A nanobody at the strands of a phage protein

Let us begin with an aspartate. It sat in a strand of our target, a phage protein from Pseudomonadota, as a small negative charge flanked by a phenylalanine and a tyrosine, and we will follow a series of nanobody mutants modelled against the surface around it. Every structure and every effect on binding here came from computation, and none was measured at the bench.

Here is the target: MSIVRKGVVVTGEYSGWKIVVVGDHDGDTGGYYLYLKKSDTEGFDYWFEHEAELQAQLFDFEVEWIAY

And here is the starting nanobody: QVQLQESGGGLVQPGGSLRLSCAASGFTIRRYATNWVRQAPGEGREWVSSISASLEFTYYADSVKGRFTIARDNVKNTLYLLMDSLKSDDTAVYYCARGTSWEYRNLALYDSWGQGTQVTVSS

Here is the predicted structure of the unmutated complex.
């Protein structure tokens, strides 16, 4: 798996949490994982088959994306 | 067809242990959050535990934290609930369910359920 994008959520309930998009094209799933992390041990993730579904979910967050 | 089948329930004394299994077919569990829910006699369904799609995060209701462990075997496509230090309050039918959202505690967003396995804790 390889990191596609990462950033920090800037508003709302998850303000300050890291958000990371990981592609799983070399893995068993072939899609994308979206991670929302408060810390290395606290957070959420979800899998998406297609980028369009992932992008729809990302619109729910206001994110300051960093270069990656 | 998506199917979930629980097993491993039974009668156990207080302080005892059980391991529940949930065999999944028709989908790969590594693509979904997967969950345990229980229902005591005469009560509504109570969320117990969840594990995230990536396996990186596990979640527990306060009532079971420290006593129950959720686990998943992606090769066998099977979800587990390891229950230790069982109490009479743990008596319930235990269901596994497939989640469709980050909102792992929102049972309305579970799209597939098993038939349940009975756990009875009595002296």
């Amino acid at each position: 798996m390889s990191i596609v994008r990462k950033g920090v959520v800037v508003t709302g309930e998850y303000s300050g949490w890291k958000i990371v998009v990981v592609g799983d094209h070399d893995g068993d799933t072939g899609g994308y994982y979206l991670y929302l992390k408060k810390s290395d041990t606290e957070g959420f993730d979800y899998w998406f088959e297609h980028e369009a579904e992932l992008q729809a979910q990302l619109f729910d967050f206001e994110v300051e994306w960093i270069a990656y | 067809q998506v199917q979930l089948q629980e097993s491993g329930g039974g009668l156990v004394q207080p302080g005892g242990s059980l391991r529940l299994s949930c065999a999944a077919s028709g989908f790969t569990i590594r693509r979904y959050a997967t969950n345990w829910v229980r229902q005591a006699p005469g009560e509504g369904r109570e969320w117990v535990s969840s594990i995230s799609a990536s396996l990186e995060f596990t979640y527990y209701a306060d009532s079971v934290k420290g006593r129950f462990t959720i686990a998943r075997d992606n090769v066998k496509n099977t979800l587990y609930l390891l229950m230790d230090s069982l109490k009479s309050d743990d008596t319930a039918v235990y269901y596994c369910a497939r989640g469709t959202s980050w909102e792992y505690r929102n049972l309305a967003l579970y799209d597939s359920w098993g038939q349940g396995t009975q756990v009875t804790v009595s002296s």

Numbering is sequential along each chain and follows no antibody scheme, which makes our aspartate D45. In the starting model, the binder's CDR2 hydrogen-bonded to it through S52, A53 and S54, and laid F57 along the neighbouring stretch of target. CDR1 sent R30 and R31 toward the target loop carrying D28 and T29, while CDR3 set W102 and Y104 against target F44. Each mutant was made from, and compared with, the best design so far, which I will call the template.

With R to Y at position 31 in place, the binder was predicted to underperform the template. This CDR1 arginine had hydrogen-bonded to the backbone of target T29 and rested against T29 and W47. The mutant could not be placed reliably, so I can only infer that a stiff ring was a poor substitute for a long, flexible hydrogen-bond donor. The template stayed as it was.

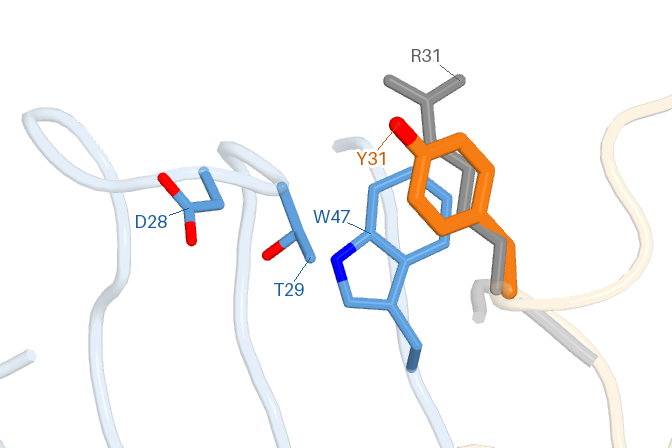
R to Y at position 31 near target D28, T29 and W47, with the old side chain gray, the new one orange and target residues blue. In every panel, a dashed line is a polar contact in that particular model; the description keeps to bonds found in a majority of the models.

The binder was next altered by R to N at position 31, and its predicted grip on the target loosened. Again there was no trustworthy model of the complex. Asparagine can donate hydrogen bonds, but it was probably too short to span target T29 and W47 as arginine had. Arginine was kept.

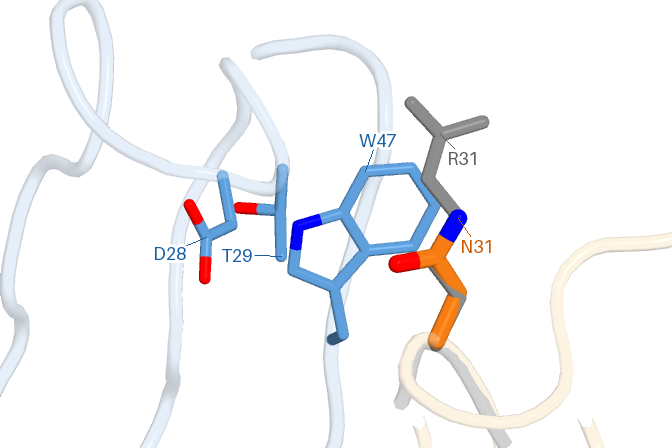
R to N at position 31, with target D28, T29 and W47.

Scoring A to Y at position 33 suggested better binding to the target. The alanine, also in CDR1, had made no lasting contact. The tyrosine reached target D45 and Y46, packed against both and hydrogen-bonded to the backbone of D45. Engaging that strand from an idle position apparently outweighed the loss of packing between binder R30 and target T29. This mutant became the template.

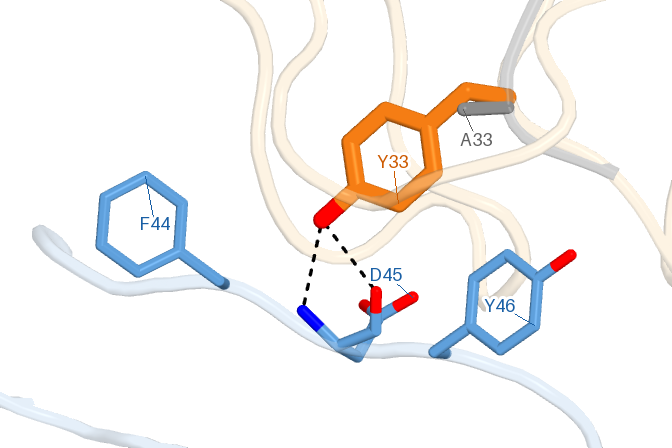
A to Y at position 33, with target F44, D45 and Y46.

R to W at position 31, together with Y to L at position 104: a far worse binder, by prediction. The mutations removed the arginine that met target T29 and W47 and the CDR3 ring that leaned on target F44. With no dependable pose, and no mutant changing position 104 alone, we cannot divide the blame. Neither was carried forward.

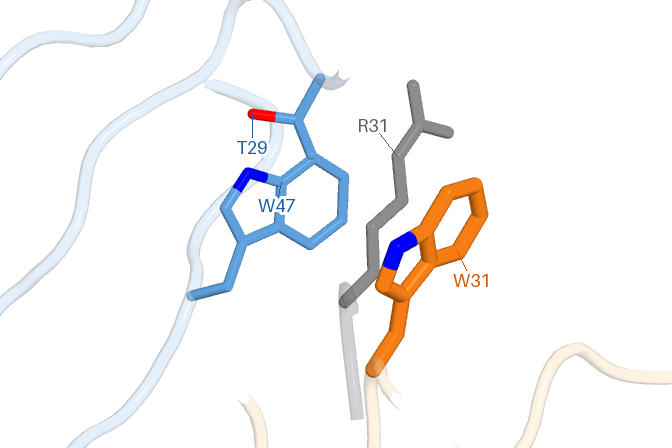
R to W at position 31, with target T29 and W47.

E to M at position 56 appeared inconsequential for predicted binding. In the template, this CDR2 glutamate lay against target Y35, and methionine did the same, although binder F57 lost touch with target K37. Both side chains have a flexible hydrocarbon stem, which may have been all that the tyrosine ring needed. The template retained its glutamate.

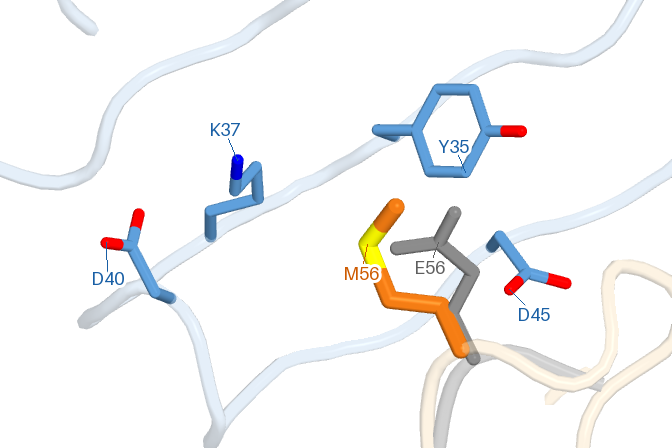
E to M at position 56, with target Y35, K37, D40 and D45.

With S to D at position 52 in place, the binder fell far below the template in the predictions. The serine had hydrogen-bonded to target D45. The mutant gave no reliable structure, but the chemistry suggests a reason: a hydroxyl suits a carboxylate, whereas a second carboxylate would repel it and normally has no hydrogen to donate. Serine stayed.

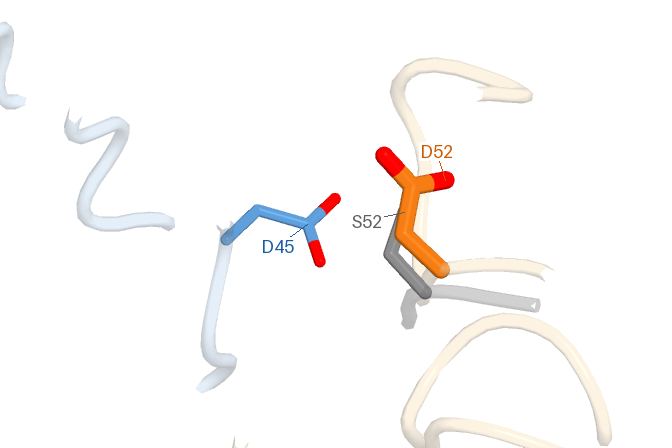
S to D at position 52, with target D45.

The binder was then altered by A to W at position 53 and S to R at position 54, and its computed grip loosened greatly. Both original residues had made backbone hydrogen bonds to target D45. The serine had added one from its side chain and nestled against target Y33 and Y35. The new arrangement was uncertain, but two bulky residues plausibly crowded this close approach, even with arginine's attractive charge. Their separate effects remained unknown, and both were dropped.

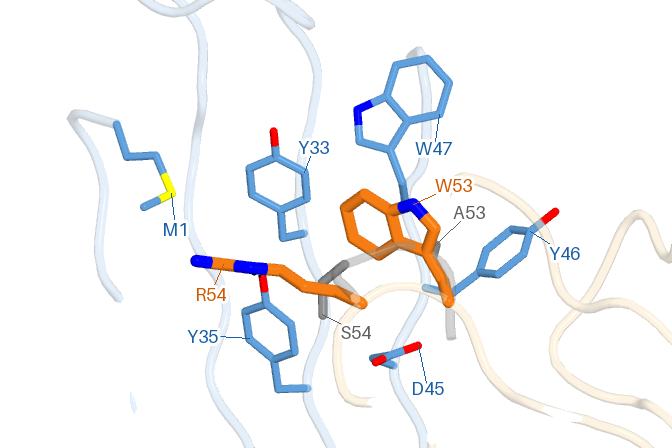
A to W at position 53 and S to R at position 54, with target Y33, Y35, D45, Y46 and W47.

Scoring S to H at position 52 suggested much poorer binding. The serine hydroxyl that bonded to target D45 was gone again, and no convincing pose emerged. Histidine carries no negative charge, so repulsion could not explain both results at this position. More likely the spot called for a donor as small as serine, which the template kept.

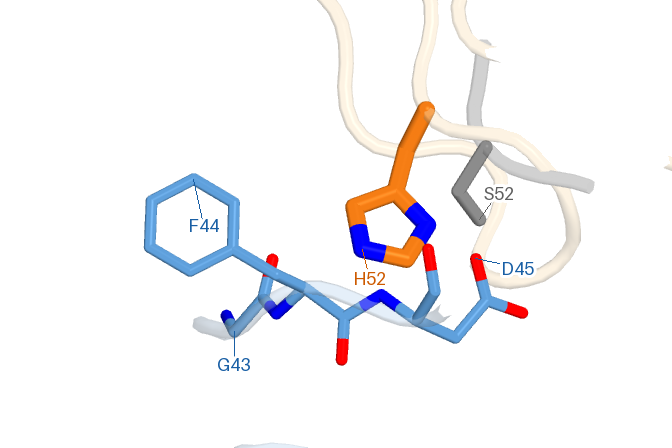
S to H at position 52, with target G43, F44 and D45.

W to H at position 102: a better binder in the calculation. In the template, this CDR3 tryptophan had spread over target L34, F44, D45, Y46, Q57 and F61, whereas histidine touched only F44 and Y46. Binder Y33 also stopped packing against target D45 and Y46, as did binder Y59 against target F44. The contacts therefore did not explain the gain, though perhaps a smaller polar ring sat more comfortably there. Histidine entered the template.

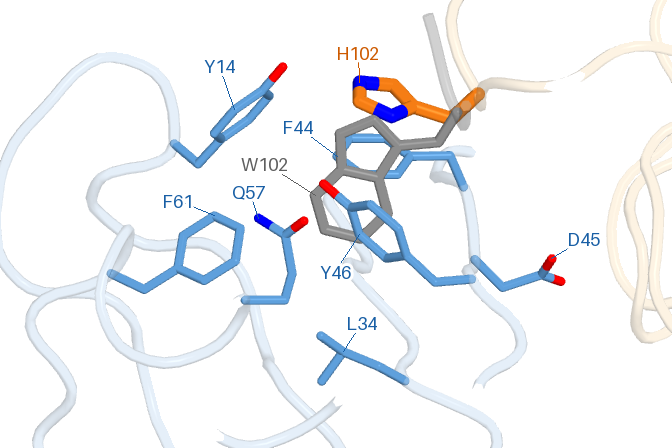
W to H at position 102, with target L34, F44, D45, Y46, Q57 and F61.

F to Y at position 57 appeared strongly detrimental to predicted binding. The phenylalanine had covered target K37 and the run from T41 to F44. Tyrosine hydrogen-bonded to the backbone of target S39 and D40 and lay along D40 to G43, giving up K37 and F44. Elsewhere, binder S54 and L55 gained contacts with target Y35, and L55 a backbone bond to D45. But the S54 side chain let go of target D45, binder R30 lost its bond to target Y33, and binder E56 left Y35. Accommodating one extra hydroxyl seems to have disturbed the wider interface, and the mutation was set aside.

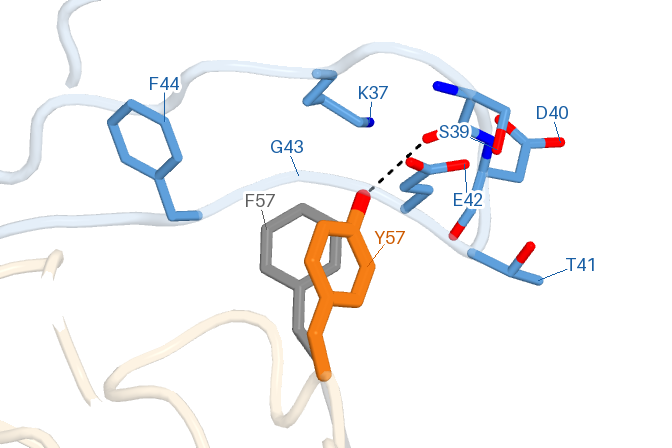
F to Y at position 57, with target K37 and S39 through F44.

With F to L at position 57 and H to F at position 102 in place, the binder was computed to trail the template by a wide margin. Position 57 lost the ring that lay along target T41 to F44, and position 102 lost its polar atoms beside target F44 and Y46. The complex could not be modelled with confidence, and either change might have been responsible. Neither was kept.

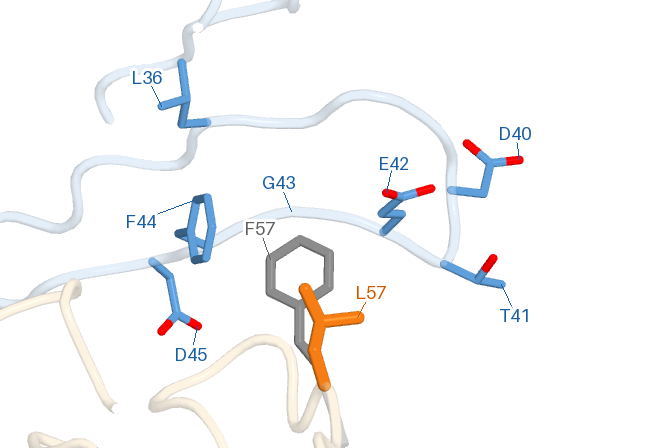
F to L at position 57, with target L36 and D40 through D45.

The binder was altered by H to I at position 102, and its expected hold on the target weakened sharply. Histidine had rested against the rings of target F44 and Y46, while the isoleucine mutant found no settled position. My inference is that a branched aliphatic side chain fitted that aromatic surface less well than a flat ring with a polar group. The template was unchanged.

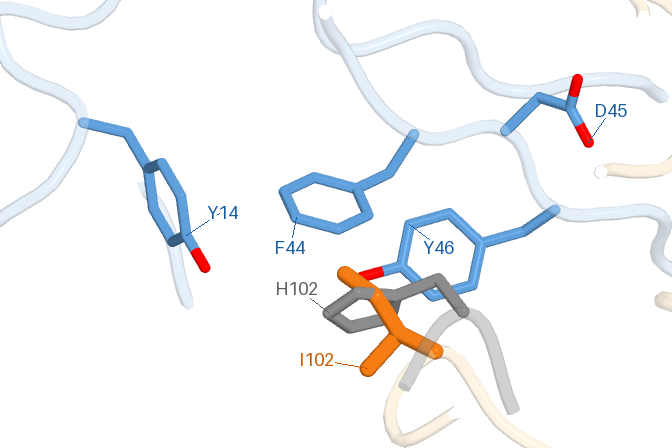
H to I at position 102, with target Y14, F44, D45 and Y46.

Scoring T to N at position 28 pointed to better binding. The threonine, in CDR1, had had no consistent partner, but asparagine hydrogen-bonded to target D28, the loop residue that also formed a salt bridge with binder R30. Its amide reaches a little farther than threonine's hydroxyl, which probably let it add a bond without disturbing other contacts. This became the new template.

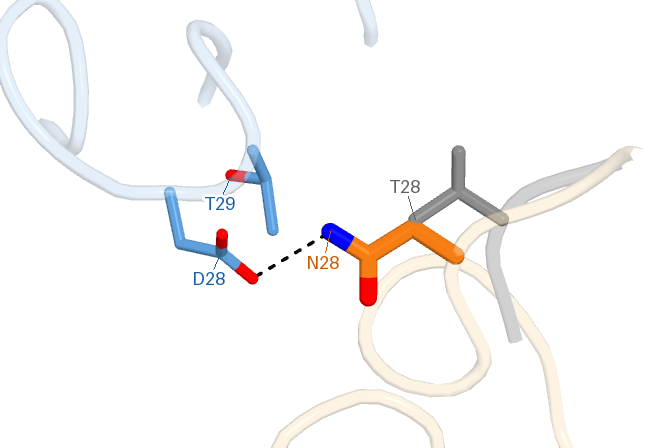
T to N at position 28, with target D28 and T29.

F to I at position 57: a much worse binder, as modelled. Where phenylalanine had touched target K37 and everything from T41 to D45, isoleucine reached only G43. The side chains of binder S52 and S54 also lost their hydrogen bonds to target D45, and new contacts with target T29 and Y35 evidently did not compensate. The ring may thus have helped to seat all of CDR2, and it stayed.

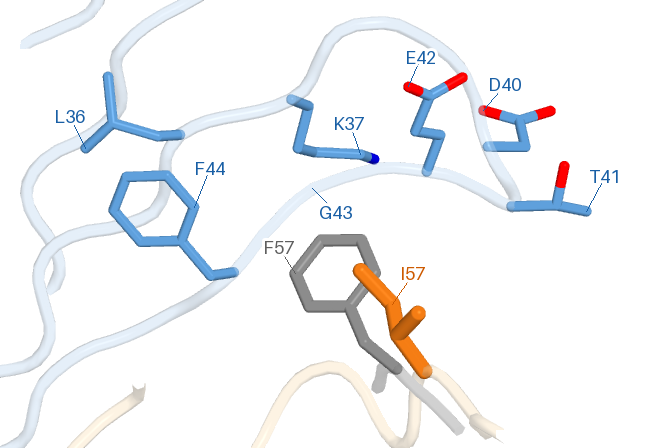
F to I at position 57, with target L36, K37 and D40 through F44.

F to T at position 57 appeared highly damaging to computed binding. There was no secure pose to inspect, but a small, polar, branched residue could hardly have covered target K37 and T41 to D45 as the ring had. Taken with the other substitutions here, this suggested a need for a broad, flat side chain with no polar tip. Phenylalanine was retained.

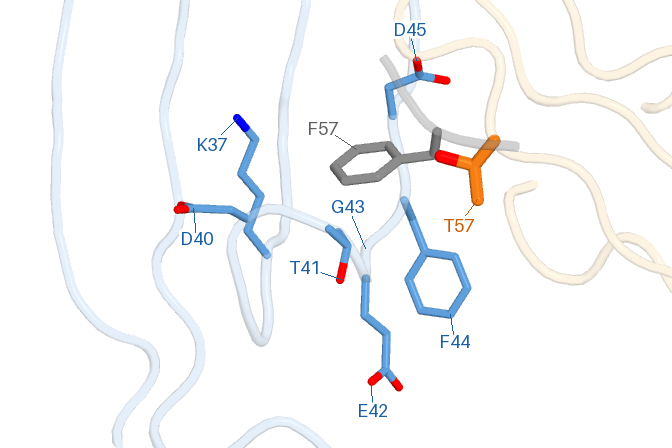
F to T at position 57, with target K37 and D40 through D45.

With S to G at position 54 and H to Y at position 102 in place, the binder was predicted to outperform the template. Glycine kept the backbone hydrogen bond to target D45 but gave up serine's side-chain bond and its packing against target Y33 and Y35. Tyrosine stayed against target F44 and Y46, without the hydrogen bond that histidine had made to Y46 in this template. Binder R30, Y33 and L55 gained packing against target T29, D45 and Y35, respectively. Meanwhile binder E56 lost target Y35 and a salt bridge to K37, and binder F57 also left K37. Glycine may have relaxed the loop, or the larger ring may have fitted better, but neither was tested alone. Both went into the template.

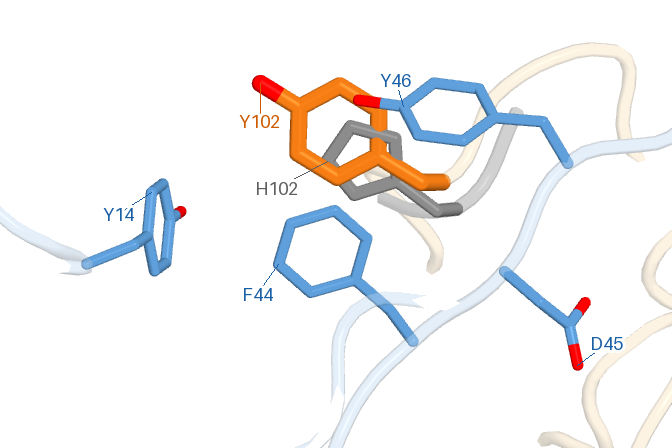
H to Y at position 102, with target Y14, F44, D45 and Y46.

The binder was altered by L to W at position 55, which loosened its predicted grip. This CDR2 leucine had lain against target Y35 and K37 and made a backbone hydrogen bond to D45. Tryptophan merely grazed D45, presumably because it was too large for leucine's place. Binder E56 regained target Y35 and its salt bridge to K37, and binder F57 returned to K37, but that was apparently not enough. Leucine stayed.

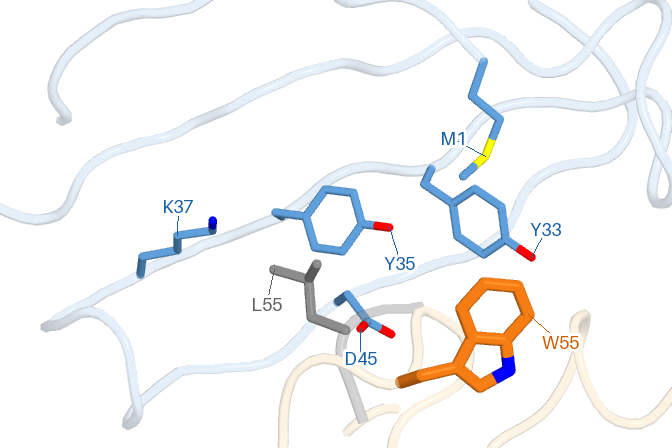
L to W at position 55, with target M1, Y33, Y35, K37 and D45.

The best design overall therefore carried T to N at position 28, A to Y at position 33, S to G at position 54 and, by way of histidine, W to Y at position 102. It was predicted to bind far better than the start, and its interface was modelled with confidence.

Here is its sequence: QVQLQESGGGLVQPGGSLRLSCAASGFNIRRYYTNWVRQAPGEGREWVSSISAGLEFTYYADSVKGRFTIARDNVKNTLYLLMDSLKSDDTAVYYCARGTSYEYRNLALYDSWGQGTQVTVSS

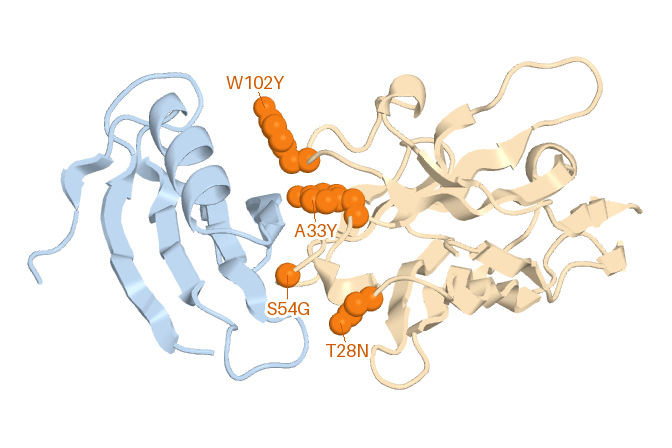
The whole final complex, with the target pale blue, the binder pale orange and the side chains that differ from the start as orange spheres.

So what did this target want? The predictions favored a compact CDR2 around target D45, with a serine hydroxyl at binder position 52, small residues at 53 and 54 bonding through their backbones, and a leucine at 55 that also covered target Y35 and K37. They favored phenylalanine at 57 along target T41 to F44, while position 56 tolerated methionine. In CDR1 they favored hydrogen-bond donors facing target D28 and T29, namely asparagine at 28 and arginine at 31 beside the unvaried R30, plus a tyrosine at 33 reaching the D45 backbone. At position 102 they favored a single ring with a polar group against target F44 and Y46, either histidine or, alongside glycine at 54, tyrosine. They argued against acid or bulk at 52, large residues across 53 to 55, isoleucine at 102, and every replacement tried for binder R31 or F57.